User: The target is large ribosomal subunit protein bL9 from Chlamydiaceae.

Target sequence: MKPQLLLLEDVDGLGRSGDLVVAKPGYVRNYLLPKGKAVVASAGTLRLQAKLQEQRLLQAAADKEESLRLAETLRSLVLDFQVRVDSENNMYGSVTVNDIISVADQKGVVLTRKNFPRAHSGVKTLGKHVIGLKLKEGVTADLHLEVRADHEIAEQKELQSMEEQED

Starting nanobody: QVQLQESGGGLVQPGGSLRLSCAASGFLRAKMEISWVRQAPGEGREWVSSISEWRTNEWYADSVKGRFTIARDNVKNTLYLLMDSLKSDDTAVYYCAKLSMLKDPGNYEYWGQGTQVTVSS

Co-folded model of the target and the binder:
Amino acid sequence: MKPQLLLLEDVDGLGRSGDLVVAKPGYVRNYLLPKGKAVVASAGTLRLQAKLQEQRLLQAAADKEESLRLAETLRSLVLDFQVRVDSENNMYGSVTVNDIISVADQKGVVLTRKNFPRAHSGVKTLGKHVIGLKLKEGVTADLHLEVRADHEIAEQKELQSMEEQED
Amino acid sequence: QVQLQESGGGLVQPGGSLRLSCAASGFLRAKMEISWVRQAPGEGREWVSSISEWRTNEWYADSVKGRFTIARDNVKNTLYLLMDSLKSDDTAVYYCAKLSMLKDPGNYEYWGQGTQVTVSS
């Protein structure tokens, strides 16, 4: 008979805090118990289980409210980036997810890599960009970016755009 | 400790070829967006070439287009710069670098120690 475990926190692929689960003995022995992720379930843990499940529901409601507030903040926000360019006013690298997170933090907006699409490889061109973010509890929001050349190249860009009228 | 290390520089005659290598280690990986930058004596640093994460883009400065090729070997965790048709103007110390495209002073960049390339008769 495999003992049931009470999860003390969320564990990917297994369950959420307050769930009763069964896991492979090696995973239990080498990860779940030593790391404090779970305890062996018993009659004495029922009050703990109920408390963890209630805390989970309260946390989800709080996270949903937080996500809705963040989505509203993002709706009115444009993150500005000044980037290096070559002599033809082209980027030669990317504005990375880490760069975006850092700039957002400077504006008082806290984002993490989990908010961004997994395959996002960075912004590689000048101009306006929109990134679809995933927030907690199924909330989504658009992040607006404006990527501009630094001041040394901006004058050349303006002159070049006056000369390029066919496309 | 040392996270980017260049090698393969040397003395070469005009029209010659050279391959530079950049070994990445520690938390840096050759599959990351990494650049080659050079510095001639008495001059500032000049960007030469970059390769994007997962090789979706390759960028080259106009001065080296058609002559230089950037490449990587993710298994060996190594970045390469293949330089053909070398000119005296290519004489410089060549650096492998993980750059930040932003000019914010708080962004961290990682630089190798450089390898000397000398093109002369």
């Amino acid at each position: 008979m495999k003992p049931q475990l009470l999860l003390l926190e969320d564990v990917d692929g297994l369950g959420r805090s307050g769930d009763l689960v069964v896991a492979k003995p090696g995973y239990v022995r080498n990860y779940l118990l030593p790391k404090g992720k779970a305890v062996v379930a018993s009659a004495g843990t029922l009050r703990l289980q109920a408390k963890l499940q209630e805390q989970r529901l309260l946390q989800a409601a709080a996270d949903k409210e937080e996500s809705l507030r963040l989505a509203e903040t993002l709706r009115s926000l444009v993150l500005d980036f000044q980037v290096r360019v070559d002599s033809e006013n082209n980027m030669y690298g990317s504005v990375t997810v880490n760069d975006i997170i850092s700039v957002a933090d400077q504006k008082g907006v806290v984002l993490t890599r989990k908010n961004f699409p997994r395959a996002h490889s960075g912004v590689k061109t000048l101009g306006k960009h929109v990134i679809g973010l995933k927030l907690k509890e199924g909330v989504t929001a658009d992040l607006h970016l404006e990527v501009r050349a630094d001041h040394e190249i901006a004058e050349q860009k303006e002159l070049q755009s006056m000369e390029e009228q066919e496309d | 400790q040392v996270q980017l290390q260049e090698s393969g520089g040397g003395l070469v005659q005009p029209g010659g070829s050279l391959r530079l290598s950049c070994a990445a280690s520690g938390f840096l990986r050759a599959k990351m967006e990494i650049s080659w930058v050079r510095q001639a004596p008495g001059e500032g640093r000049e960007w030469v070439s970059s390769i994007s994460e997962w090789r979706t883009n390759e960028w080259y400065a106009d001065s080296v287009k058609g002559r230089f090729t950037i490449a990587r070997d993710n298994v060996k965790n190594t970045l390469y710069l293949l330089m053909d048709s070398l000119k005296s103007d290519d004489t410089a110390v060549y650096y492998c670098a993980k750059l930040s495209m932003l000019k914010d002073p708080g962004n961290y960049e990682y630089w190798g120690q450089g390898t000397q390339v000398t093109v002369s008769s």

All structures and binding outcomes here are computed predictions, not measurements.

Binder Ser52, in CDR2, only grazes target Lys124. Does predicted binding get worse or better with Ser52Gln?

Model: Worse, most likely. The variant has no reliable modelled pose, so it is only a guess that glutamine is too long here. The starting design remains the reference.

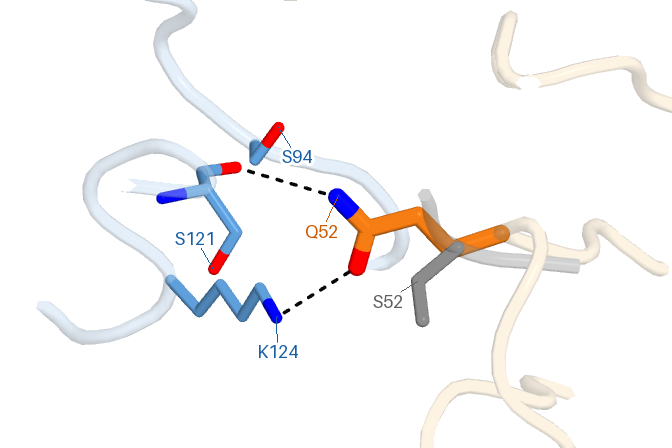
Ser52Gln, with the old side chain gray, the new one orange, and target Ser94, Ser121 and Lys124 blue. The close-ups each come from a single predicted structure, whose polar contacts are dashed; some don't hold up in repeat predictions, and the text doesn't count them.

User: Binder Ser50, in CDR2, hydrogen-bonds to the backbone of target Tyr92. Is predicted binding worse or better with Ser50Asn?

Model: Better, and this becomes the reference. Asparagine keeps that bond while the pose shifts, perhaps to fit its longer reach. Binder Trp54 now meets target Ser121, and binder Ser100 and Asn107 hydrogen-bond to target Asp99. Binder Asp62 leaves the like-charged target Glu88, though binder Glu109 loses its salt bridge to target Arg84.

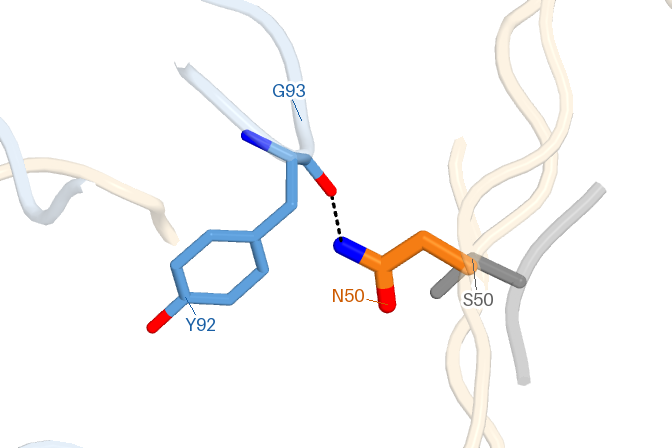
Ser50Asn with target Tyr92 and Gly93.

User: Binder Arg55, in CDR2, has no lasting target contact. After Arg55Ala, is the nanobody expected to bind more or less avidly?

Model: More avidly, it seems, so the edit is kept. Alanine makes no lasting contact either, and binder Asn107 loses its bond to target Asp99. The contacts do not explain the gain.

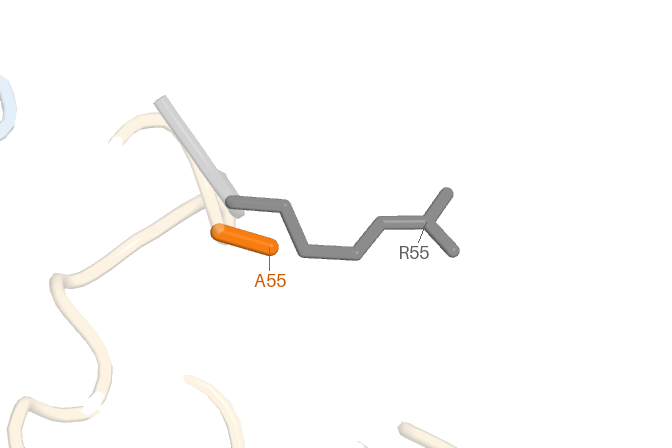
Arg55Ala, with no target residue near enough to draw.

User: Binder Gly106, in CDR3, has no stable partner on the target. Does Gly106Val make the modelled nanobody stick better?

Model: Yes, predicted binding improves, giving a new reference. Valine rests against Ser102 and Val103 on a target helix, probably burying nonpolar surface that glycine cannot. Binder Asn107 gains hydrogen bonds to target Asp99 and the Asn98 backbone, while binder Glu33 and Thr56 lose contact with target Thr96 and Lys124, respectively.

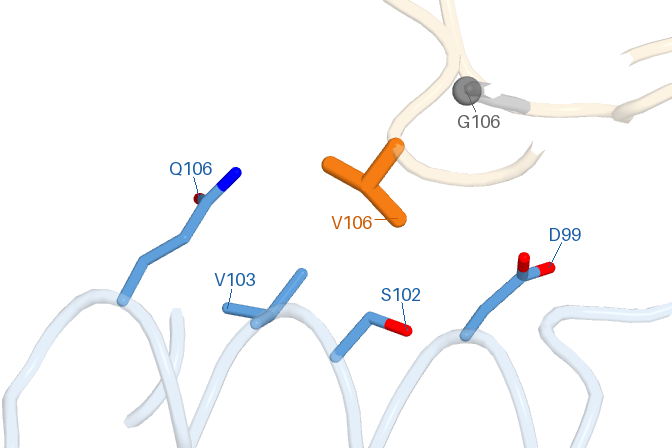
Gly106Val with target Asp99, Ser102, Val103 and Gln106.

User: Binder Glu53, in CDR2, forms a salt bridge with target Arg113 and touches Ser121. Is Glu53His expected to make the nanobody stickier?

Model: No, it is predicted to be far less sticky, so the reference stands. Histidine holds neither contact, and binder Trp54 and Thr56 let go of the target loop around Ser121. New links from binder Asp62 to target Ser87 and binder Lys103 to target Asp150 do not compensate. The negative charge probably anchors this part of CDR2.

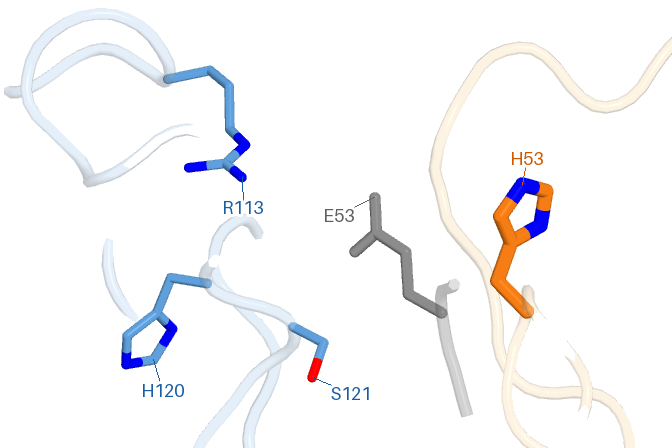
Glu53His with target Arg113, His120 and Ser121.

User: Binder Thr56, in CDR2, hydrogen-bonds to target Ser121. If built, would Thr56Ala be expected to beat the reference at binding?

Model: Probably not; they are predicted to be about even, and threonine stays. Alanine has no steady contact, which suggests that the lost bond adds little.

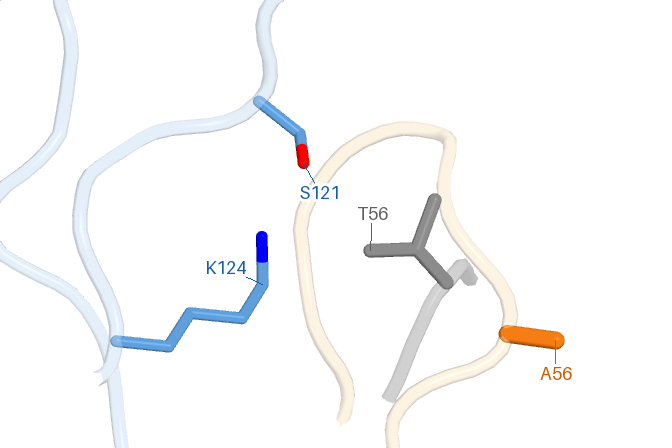
Thr56Ala with target Ser121 and Lys124.

User: Binder Pro105, in CDR3, makes no persistent target contact. Does predicted binding get worse or better with Pro105Leu?

Model: Far worse, most likely. Leucine reaches target Asp99, but binder Val106 comes off the target helix and binder Thr56 loses its bond to target Ser121. Proline's rigid ring may shape the loop so that Val106 can seat.

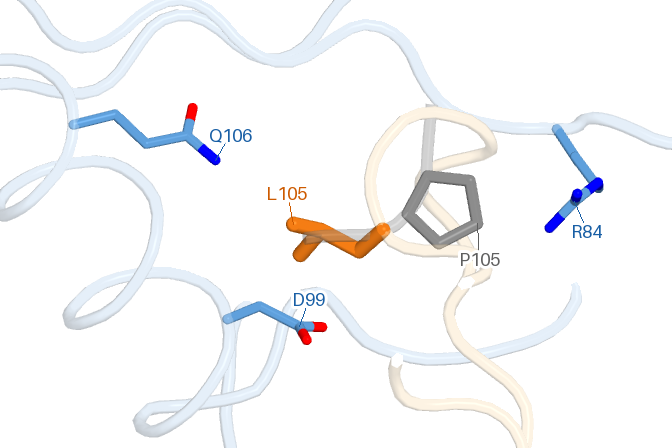
Pro105Leu with target Arg84, Asp99 and Gln106.

User: Binder Met101, in CDR3, lies against target Arg84, Tyr92, Gly93 and Ser94, and its backbone hydrogen-bonds to that of Arg84. Is computed binding worse or better with Met101Gln?

Model: Much worse. Glutamine keeps the backbone bond and the other contacts but no longer packs against Arg84. Binder Val106 trades target Val103 for Gln106, and binder Asn107 loses target Asn98. A polar amide probably suits this surface less than methionine's greasy thioether.

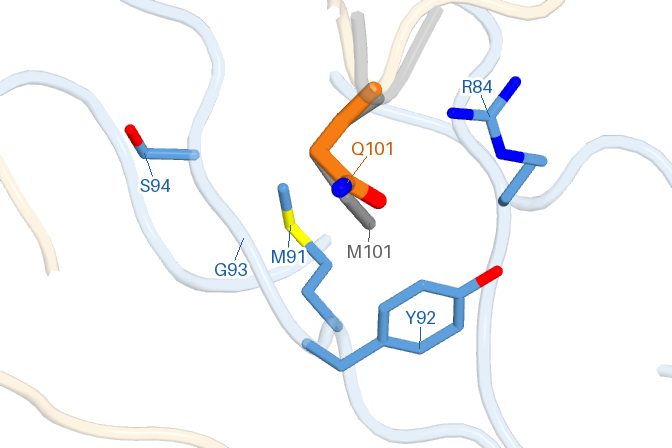
Met101Gln with target Arg84, Met91, Tyr92, Gly93 and Ser94.

User: Binder Lys103, in CDR3, touches target Gln82 and Asp150 and shares a backbone hydrogen bond with Gln82. After Lys103Pro, is modelled binding more or less avid?

Model: Less avid, it seems. Proline touches target Gln82, Val83 and Asp150, but the backbone bond disappears and binder Leu102 loses target Val95. Proline has no amide hydrogen and restricts the backbone, which likely spoils pairing with the target strand.

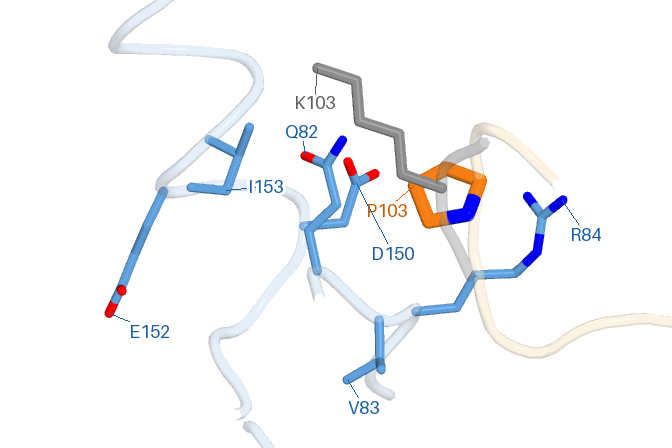
Lys103Pro with nearby target residues, including Gln82, Val83 and Asp150.

User: Binder Leu102, in CDR3, nestles against target Phe81, Val95 and Asp99. Does Leu102Thr make the modelled nanobody stick better?

Model: No, predicted binding becomes far worse. No dependable pose emerges, but threonine is plausibly too short and polar for this largely hydrophobic patch.

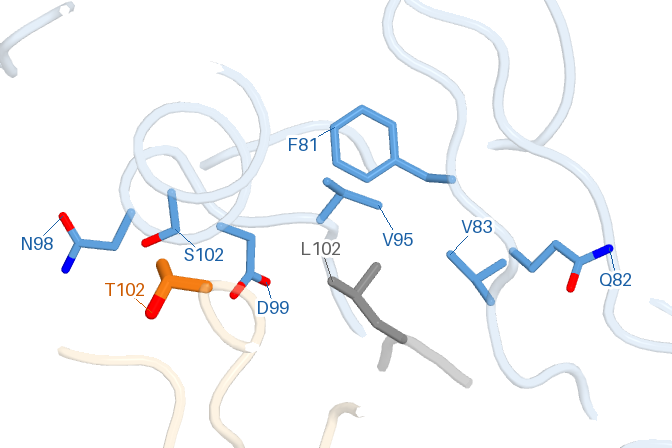
Leu102Thr laid onto the reference pose, with target residues including Phe81, Val95 and Asp99.

User: Back at binder Met101, which covers target Arg84 and Tyr92 through Ser94, is Met101Trp expected to make the nanobody stickier?

Model: No, it is predicted to be less sticky. Tryptophan keeps the backbone bond and touches target Tyr92 and Gly93, but stops packing against Arg84 and Ser94. Binder Thr56 gains a bond to target Lys124. The rigid ring probably follows this surface less closely than flexible methionine.

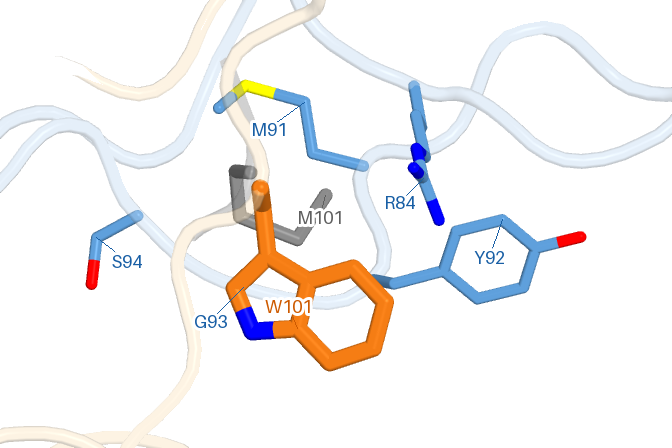
Met101Trp with target Arg84, Met91, Tyr92, Gly93 and Ser94.

User: Binder Asn107, in CDR3, hydrogen-bonds to target Asp99, Ser102 and the Asn98 backbone. If built, would Asn107Asp be expected to beat the reference?

Model: Probably not; its predicted binding falls far short, with no trustworthy pose. The likely cause is that aspartate removes a hydrogen-bond donor and brings a negative charge toward target Asp99.

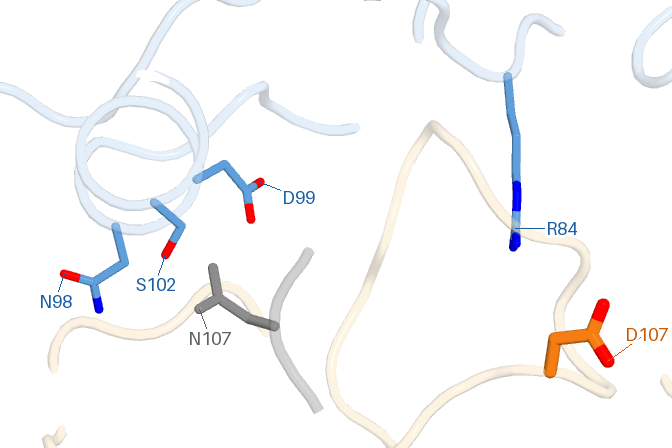
Asn107Asp laid onto the reference pose, with target Arg84, Asn98, Asp99 and Ser102.

User: Does predicted binding get worse or better with Met101Asn, again replacing the binder methionine that meets target Arg84 and the Tyr92 loop?

Model: Far worse, most likely. The backbone bond survives, but asparagine packs only against target Gly93. Binder Trp54, Leu102 and Val106 lose target Ala119, Val95 and Val103, respectively, although binder Lys103 gains a salt bridge to target Asp150. Both amides fare worse than tryptophan, suggesting that nonpolar character matters here as well as shape.

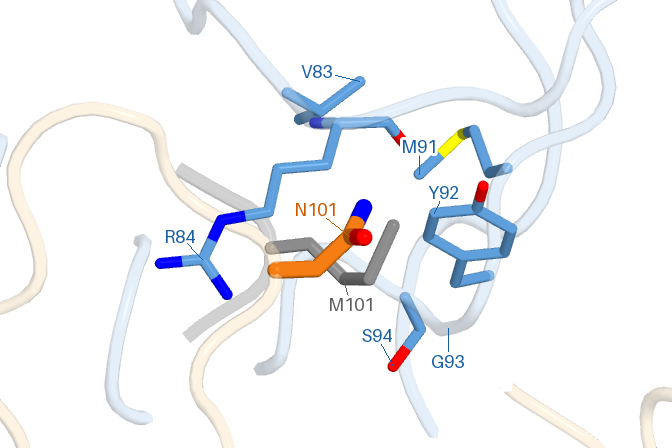
Met101Asn with target residues including Arg84, Tyr92, Gly93 and Ser94.

User: Binder Val106 sits against target Ser102 and Val103. Is predicted binding worse or better with Val106Ser?

Model: Much worse. Serine finds no stable contact, and binder Thr56 loses its bond to target Ser121. Like glycine, serine seems to lack the nonpolar bulk to cover the helix.

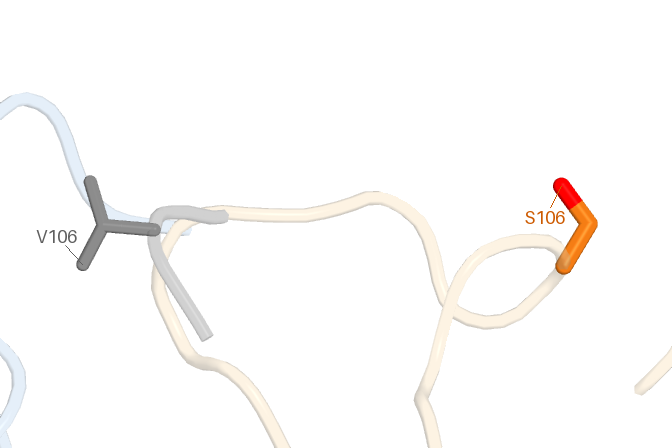
Val106Ser, with the old binder laid onto the new pose and no target residue near enough to draw.

User: Binder Glu33, in CDR1, touches target Gly93 and Ser94, hydrogen-bonding to the serine's backbone and side chain. After Glu33Asp, is predicted binding more or less avid?

Model: Far less avid, it seems, and the variant cannot be placed with confidence. The charge is unchanged, so the shorter side chain presumably struggles to reach those bonds.

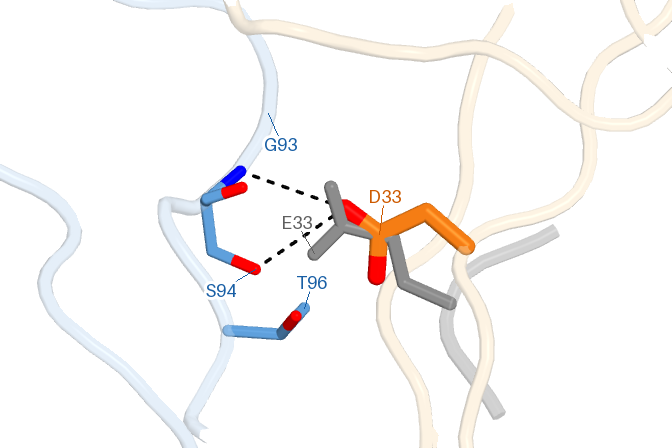
Glu33Asp with target Gly93, Ser94 and Thr96.

User: Which design comes out best overall?

Model: Ser50Asn+Arg55Ala+Gly106Val, which has a confidently modelled interface and is predicted to bind far better than the start.

Final sequence: QVQLQESGGGLVQPGGSLRLSCAASGFLRAKMEISWVRQAPGEGREWVSNISEWATNEWYADSVKGRFTIARDNVKNTLYLLMDSLKSDDTAVYYCAKLSMLKDPVNYEYWGQGTQVTVSS

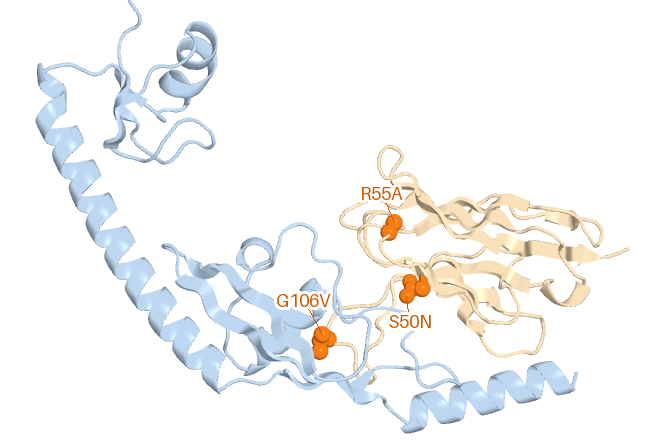
The final complex, with the target pale blue, the binder pale orange and side chains changed from the start as orange spheres.

User: What does this target want from a binder?

Model: The predictions favor a CDR3 with well-fitted nonpolar side chains: flexible Met101 against target Arg84 and the Tyr92 loop, Leu102 on target Phe81 and Val95, and Val106 on the target helix. They also favor a binder backbone at 103 that can pair with target Gln82, proline at 105, and a neutral hydrogen-bond donor at 107.

Elsewhere in the binder, they favor glutamate at 33 to reach target Ser94, glutamate at 53 to pair with target Arg113, asparagine at 50 and alanine over arginine at 55. Position 56 tolerates alanine. They argue against polar replacements at 101, 102 and 106, tryptophan at 101, glutamine at 52, a shorter acid at 33, and a negative charge facing target Asp99.